User: The target is an FAD-binding FR-type domain-containing protein from the Patescibacteria group, possibly just one domain of it, and the design is a 65-residue minibinder.

Target: MTHSLMKLRSFIVEELAWETSACFTLRLKPESPDELFDFLPGQWVYLHLLNEDGSSWARAAFSVASAPEGSKELLEFGIKVYGDFTKRASNLIPGDKVTLQGPFGRFVLTEGESNLVMFAGGIGISPLLSMIRSLAARNADVDITLFYSNKTVEDIAYREELERIKKAWPHLRIIHFLTQEASLPEGFEAELGRLDAARLDQYLPNPSAPMYFMCGPRAFMEQVRTLLSERSVDVKKRLQEELFG

Starting binder: MKRLEEYSDEEILEALKRKYGKEFDKIEIYYLDENDPNDALIEGERDNGKTTVHEENLSILEEIE

The predicted pose of the binder on its target:
């Protein structure tokens, strides 16, 4: 049995920036260099919000959205507001203290694969964004097809950045799905509706080759797993996923 | 109630199997508070890390009777 104590690490809010009306990026710097930690793209941490006396009020798990390659002293987290913890987190201002605990998780970017397919549902983009940022920063010879599902165009977190990455690093292809849009805004390319078998076959004619990553709401992830299994993808070997209890 | 360290790996793997309906190959335990030996994150792993689960606290172990 392996036992590790994961120490609490002190961080300071550098910036809080809204990506959509419901999602924000929290940028944190360590209170001192000794608080820094190494991580792999796809890993997550507990974020502790603090009482006035410095004790933990509550904690919640968030994927690190920044890449290890670009982040010397600044970690980024994409957070969707949906409950009391994330509402309180959305009120953080520069200079506020928080603590981090981690990194955790084995949903991580694997080396040696040149053809990746990613399925992101909503804020589930966060760990995948870390992987995309990492590969793009390395100018890696790795192709990524990202299927990115959101309700509306306004709900697409990191849209402008993903377009900048795609222009600068043409290995990234993005296919947007908008589940609650009646029509597309001028100049925006997307599929209306949920990802289905026909659309998957259209964009992914050879489903046996890629390494797959998925992150999103449980119903979204179950749908993706079903679609891949129906196409004889060996999901045990080719699909990376992380289950939270 | 037992402390987490008093359970065997096999007992914890069985609890994960009962909750998730899947066999797990190994576990790793991360202690989250040096002053509370039951405040822990349990990571279950299968298929060489392709599938992982994370459980907090002892709630999974309370189902072991």

Where does the binder sit?

Reply: Its strands lie against the target's N-terminal loop and C-terminal strand, covering a surface that includes target Trp44, Tyr46, Phe104 and Arg106. All structures and binding effects here are model predictions, with no assay behind them.

User: Do Y7D, E28D and E43K strengthen the binder's hold on the target?

Reply: No, predicted binding gets much weaker, and the mutant has no reliable pose. Binder Tyr7 makes no steady contact, but strand residues Glu28 and Glu43 both form salt bridges with target Arg106. Lys43 would probably repel that arginine, though no edit is tested alone.

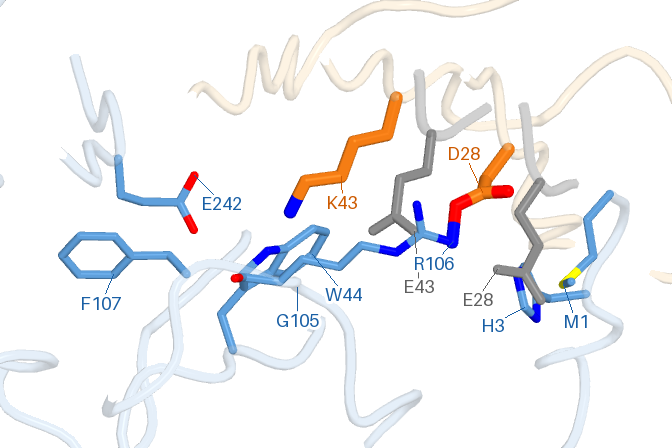
E28D and E43K near target Arg106 and Trp44, with old side chains gray, new ones orange and target residues blue. The close-ups each come from a single predicted structure, whose polar contacts are dashed; some don't hold up in repeat predictions, and the text doesn't count them.

User: Do I29F, Y30W and T52N make it a weaker binder?

Reply: Yes, it is predicted to be weaker, with an uncertain placement. On the binder's first strand, Ile29 rests against target Met1, and Tyr30 against Met6 and Phe104; on its third, Thr52 meets target Arg106. Larger rings may not fit.

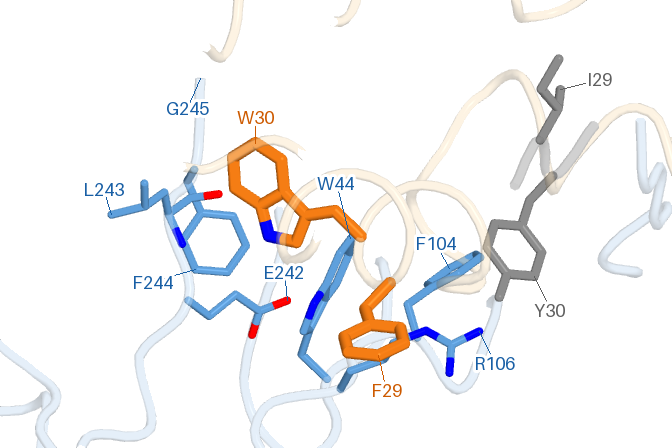
I29F and Y30W laid onto the earlier pose, with target Phe104 and Arg106.

User: Where does the Y31V, L32T mutant stand relative to the parent sequence?

Reply: Far behind in predicted binding, without a trustworthy pose. Binder Tyr31 pairs its backbone with target Met6, while Leu32, in the following loop, nestles against target Tyr46, Gln101 and Phe104. A small, polar threonine probably covers that aromatic patch poorly.

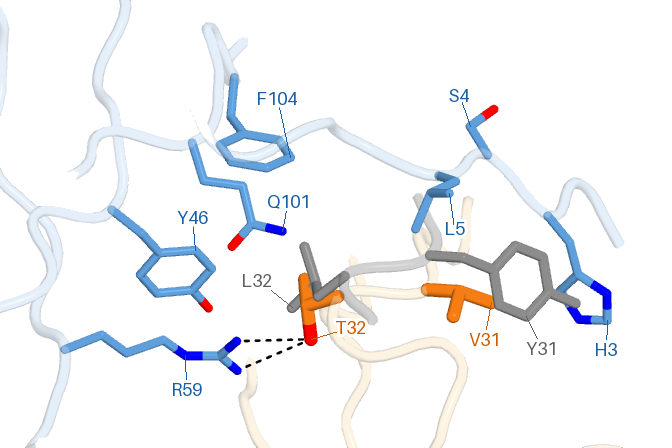
Y31V and L32T with target Leu5, Tyr46, Gln101 and Phe104.

User: Do Y31L and L32V damage the interface?

Reply: Yes, modelled binding suffers badly, and again no pose is dependable. Valine keeps binder position 32 hydrophobic, so leucine's reach may matter, or the damage may come from losing Tyr31.

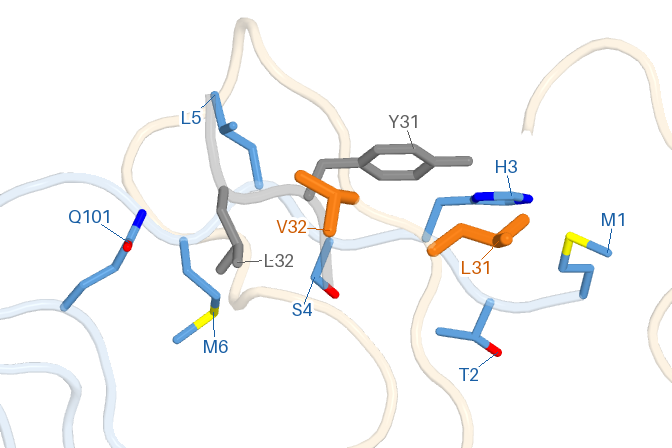
Y31L and L32V laid onto the earlier pose, with target Leu5, Met6 and Gln101.

User: Do E28Q and E34Q tighten binding?

Reply: No, predicted binding weakens, and the placement is unclear. The amides remove the charges of binder Glu28, which pairs with target Arg106, and loop residue Glu34, which touches target Leu5. Neither can be blamed individually.

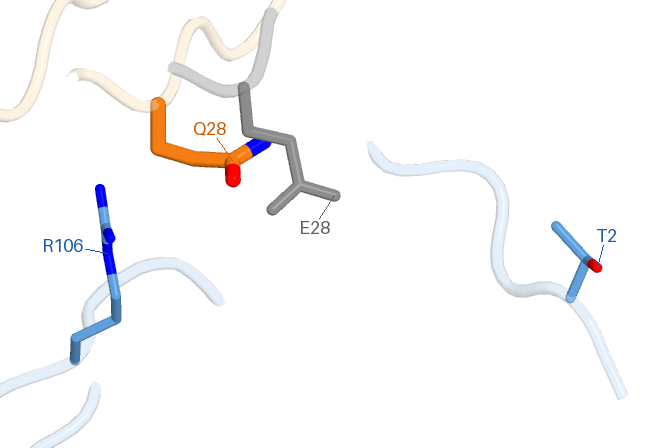
E28Q with target Thr2 and Arg106.

User: Is the K22F, E28K mutant a weaker binder?

Reply: Not weaker; it is predicted to be stronger, and becomes the parent sequence. Binder loop residue Lys22 sits near the like charge of target Arg225, whereas Phe22 packs against target Leu243, plausibly trading repulsion for hydrophobic contact. Binder Asp47 also gains a salt bridge to Arg225. Lys28 makes no steady contact, so the Glu28 salt bridge appears dispensable here.

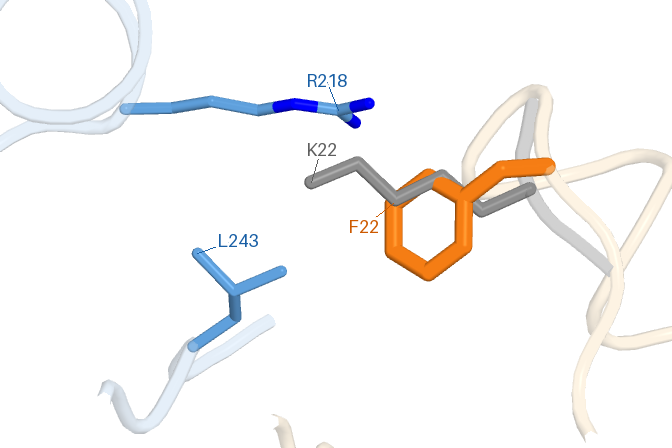
K22F with target Arg218 and Leu243, the old binder laid onto the new pose.

User: How does D33E, E45K, E56D compare with the parent sequence?

Reply: It falls far behind in the predictions and finds no convincing pose. Binder Asp33 only grazes target Met6, but Lys45 reverses a charge facing target Arg106. Binder Glu56, in a loop, bonds to target Tyr46 and Arg59, which the shorter aspartate may struggle to reach.

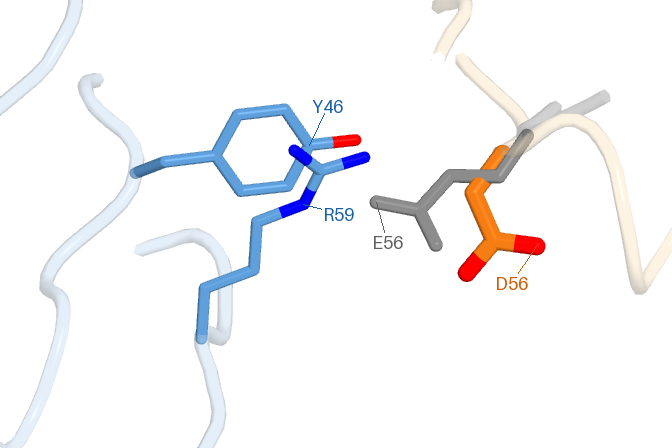
E56D with target Tyr46 and Arg59.

User: Do T51I, T52S and H54S harm the interface?

Reply: Yes, computed binding suffers greatly. Along the binder's third strand, Ile51 loses threonine's hydrogen bond to target Glu241, and Ser52 loses backbone pairing with that residue. His54 packs against target Trp44 and hydrogen-bonds to Glu242; serine, probably too short, hardly reaches either.

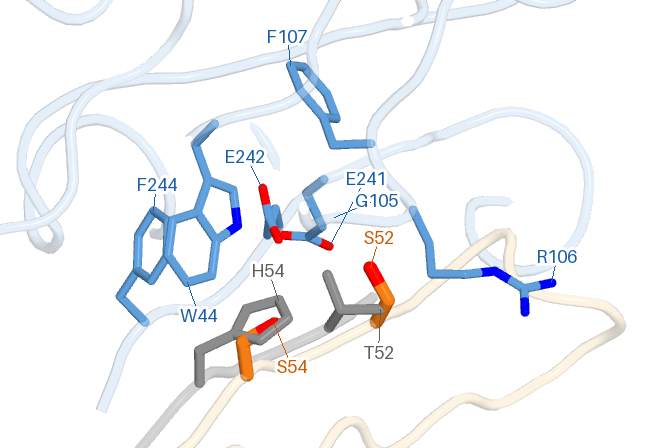
T52S and H54S with target Trp44, Glu241 and Glu242.

User: Do D47N and T52V strengthen the hold?

Reply: No, it is expected to weaken. In the binder's loop, neutral Asn47 still touches target Lys236 but gives up the salt bridge to Arg225. Binder Val52 adds packing against target Glu242 but loses backbone pairing with Glu241.

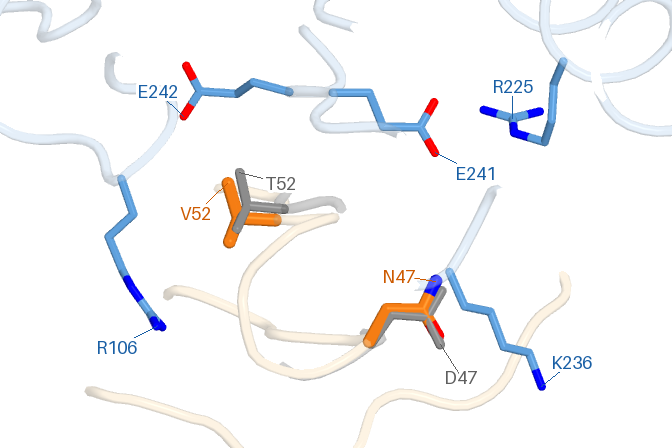
D47N and T52V with target Arg225, Lys236 and Glu241.

User: Do N48D, T52S and V53I make it a weaker binder?

Reply: Yes, much weaker in the model. Binder Asp48 moves from skimming target Arg106 to touching Lys236. However, binder Ser52 again loses backbone pairing with target Glu241, and Ile53 loses valine's contact with Leu243, suggesting a disturbed strand.

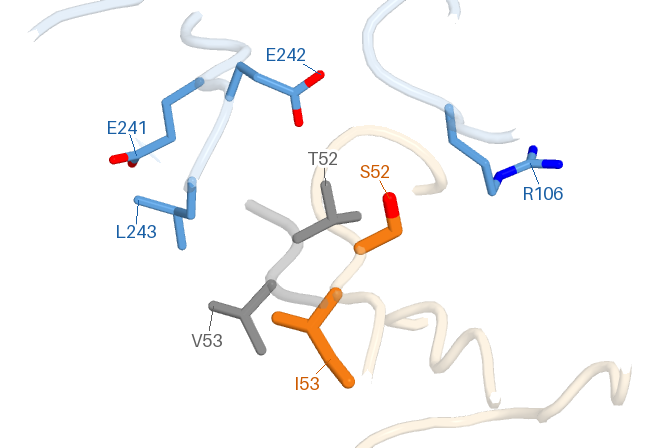
T52S and V53I with target Arg106, Glu241 and Leu243.

User: Where does D47S, K50I stand against the parent sequence?

Reply: Behind it in predicted binding. Binder Ser47 loses contact with target Arg225 and Lys236. On the binder's third strand, Ile50 keeps its backbone bond but trades target Lys237 for Lys236 and Leu239, apparently without compensating.

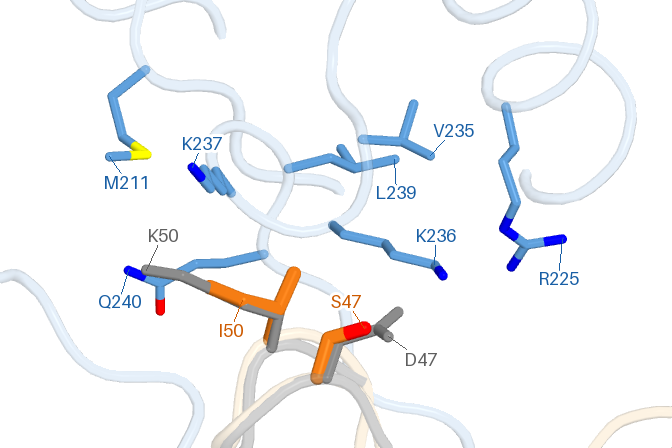
D47S and K50I with target Arg225, Lys236, Lys237 and Leu239.

User: Do Y20K, D47T and H54N damage the interface?

Reply: Yes, binding is predicted to suffer severely. In the binder's helix, Lys20 loses tyrosine's packing against target Leu243 and the backbone bond to Arg218. Binder Thr47 drops the salt bridge to target Arg225, and Asn54 keeps target Trp44 but not Glu242.

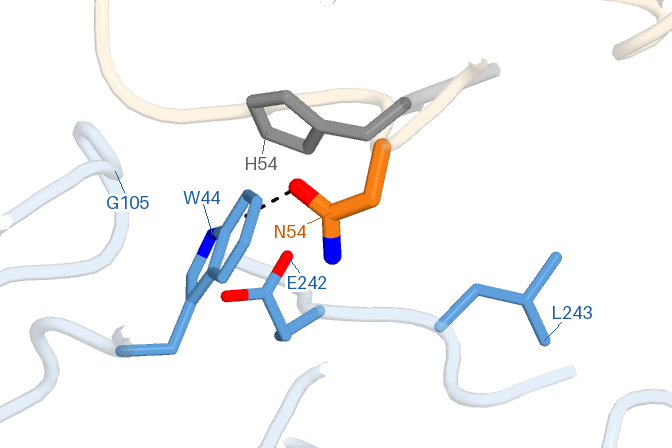
H54N with target Trp44, Glu242 and Leu243.

User: Do L41S and G49E improve the grip?

Reply: No, predicted binding gets far weaker. On the binder's second strand, Leu41 covers target Trp44 and Phe104, while Ser41 instead hydrogen-bonds to target Tyr46. Binder loop residue Glu49 gains a salt bridge to target Arg106, but the lost hydrophobic packing probably outweighs it.

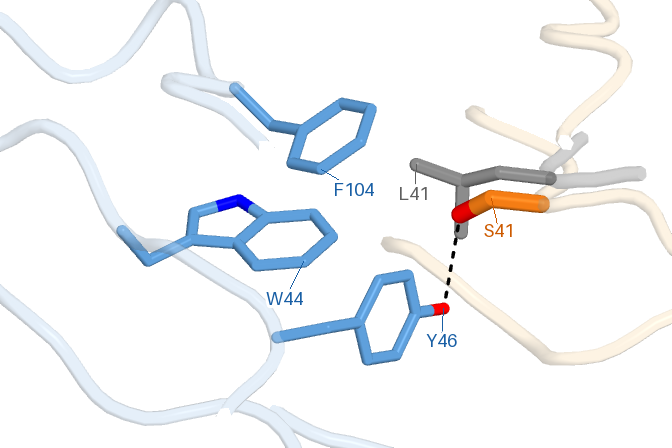
L41S with target Trp44, Tyr46 and Phe104.

User: Is the D47E, K50Y, T52I mutant weaker?

Reply: Yes, it is predicted to bind more weakly. Binder Glu47 loses the salt bridge to target Arg225, yet Tyr50 adds contacts with target Met211 and Lys236, and Ile52 with Arg106. These contacts don't clearly explain the decline.

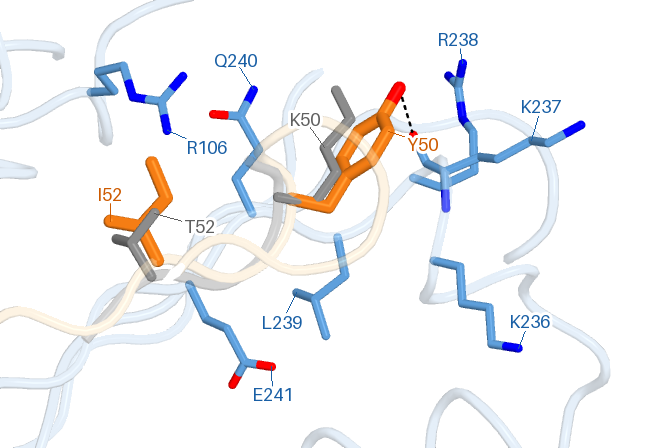
K50Y and T52I with target Arg106, Lys236 and Lys237.

User: How does L13K, E45W, H54N compare with the parent sequence?

Reply: It comes out ahead in predicted binding and is the new parent sequence. Binder helix position 13 stays off the interface. Trp45 replaces a salt bridge with packing against target Arg106, a favorable partner for aromatic rings. Binder Asn54 keeps histidine's contacts and adds target Phe244 and backbone bonds to Leu243 and Gly245. H54N also appears in an earlier, much weaker mutant, so context seems to matter.

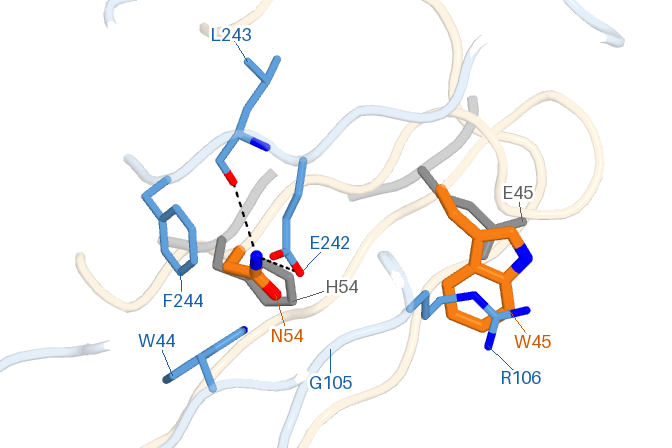
E45W and H54N with target Trp44, Arg106, Glu242 and Leu243.

User: Do L32Y and K50Y hurt the interface?

Reply: Yes, modelled binding suffers heavily. Binder Tyr50 keeps lysine's contacts, but Tyr32 leaves target Gln101 and Phe104 for Met6 and Arg59, while staying on Tyr46. That shift suggests a poor fit at position 32, though neither edit is isolated.

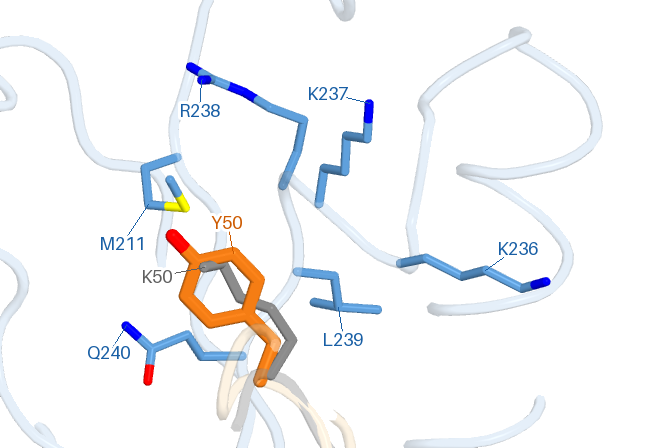
K50Y with target Met211, Lys237 and Gln240.

User: Do W45E, T52N and E56N strengthen binding?

Reply: No, the prediction is much weaker binding. Binder Glu45 regains its salt bridge to target Arg106, but positions 45 and 52 both stop packing against it. Neutral Asn56 loses the binder's glutamate bonds to target Tyr46 and Arg59.

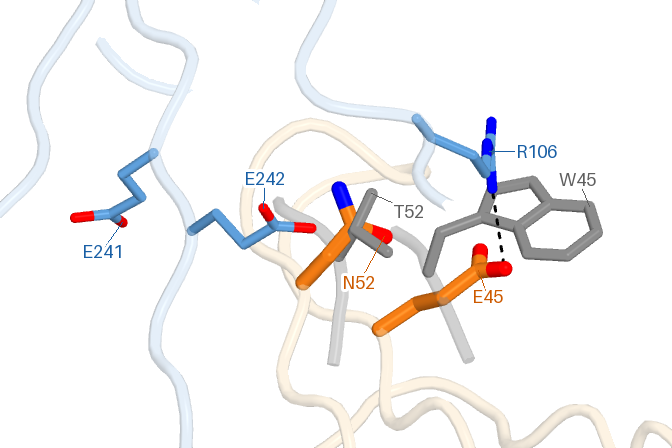
W45E and T52N with target Arg106, Glu241 and Glu242.

User: Do Y7F and D47E make it a weaker binder?

Reply: Not weaker; predicted binding is stronger, and both edits carry forward. Binder position 7 still makes no steady contact. In this parent sequence, Asp47 merely touches target Lys236, whereas the longer Glu47 adds a salt bridge to it. That may explain the gain, since Glu47 forms no such bridge in the earlier, weaker mutant carrying it.

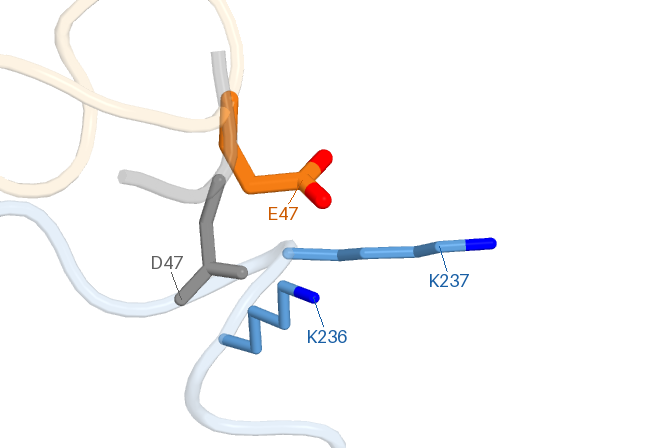
D47E with target Lys236 and Lys237.

User: Which design is best overall?

Reply: The one carrying Y7F, L13K, K22F, E28K, E45W, D47E and H54N. It is predicted to bind far better than the start, with a confidently modelled interface.

Final binder: MKRLEEFSDEEIKEALKRKYGFEFDKIKIYYLDENDPNDALIEGWRENGKTTVNEENLSILEEIE

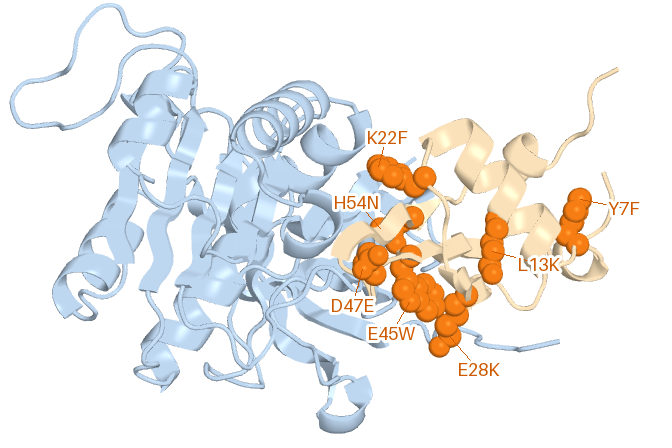
The whole final complex, target pale blue and binder pale orange, with side chains that differ from the start as orange spheres.

User: What does this target want from a binder?

Reply: The predictions favor backbone pairing at both ends of the target: binder Tyr31 with target Ser4 and Met6, and binder Lys50, Thr52 and Asn54 along target Glu241 to Gly245. They favor hydrophobic cover from binder Tyr30, Leu32 and Leu41 over target Met6, Trp44, Tyr46 and Phe104, and from binder Tyr20 and Val53 over target Leu243.

Binder glutamates at 43, 47 and 56 suit target Arg106, Lys236 and Arg59, respectively. Binder position 45 can offer Arg106 an aromatic ring, and position 54 suits a polar side chain that reaches target Glu242.

Because edits come in groups, the cautions are inferences: avoid lysine at binder 43 or 45, replacing Leu32 or Thr52, shrinking Leu41, neutralizing position 47, and shortening or neutralizing Glu56.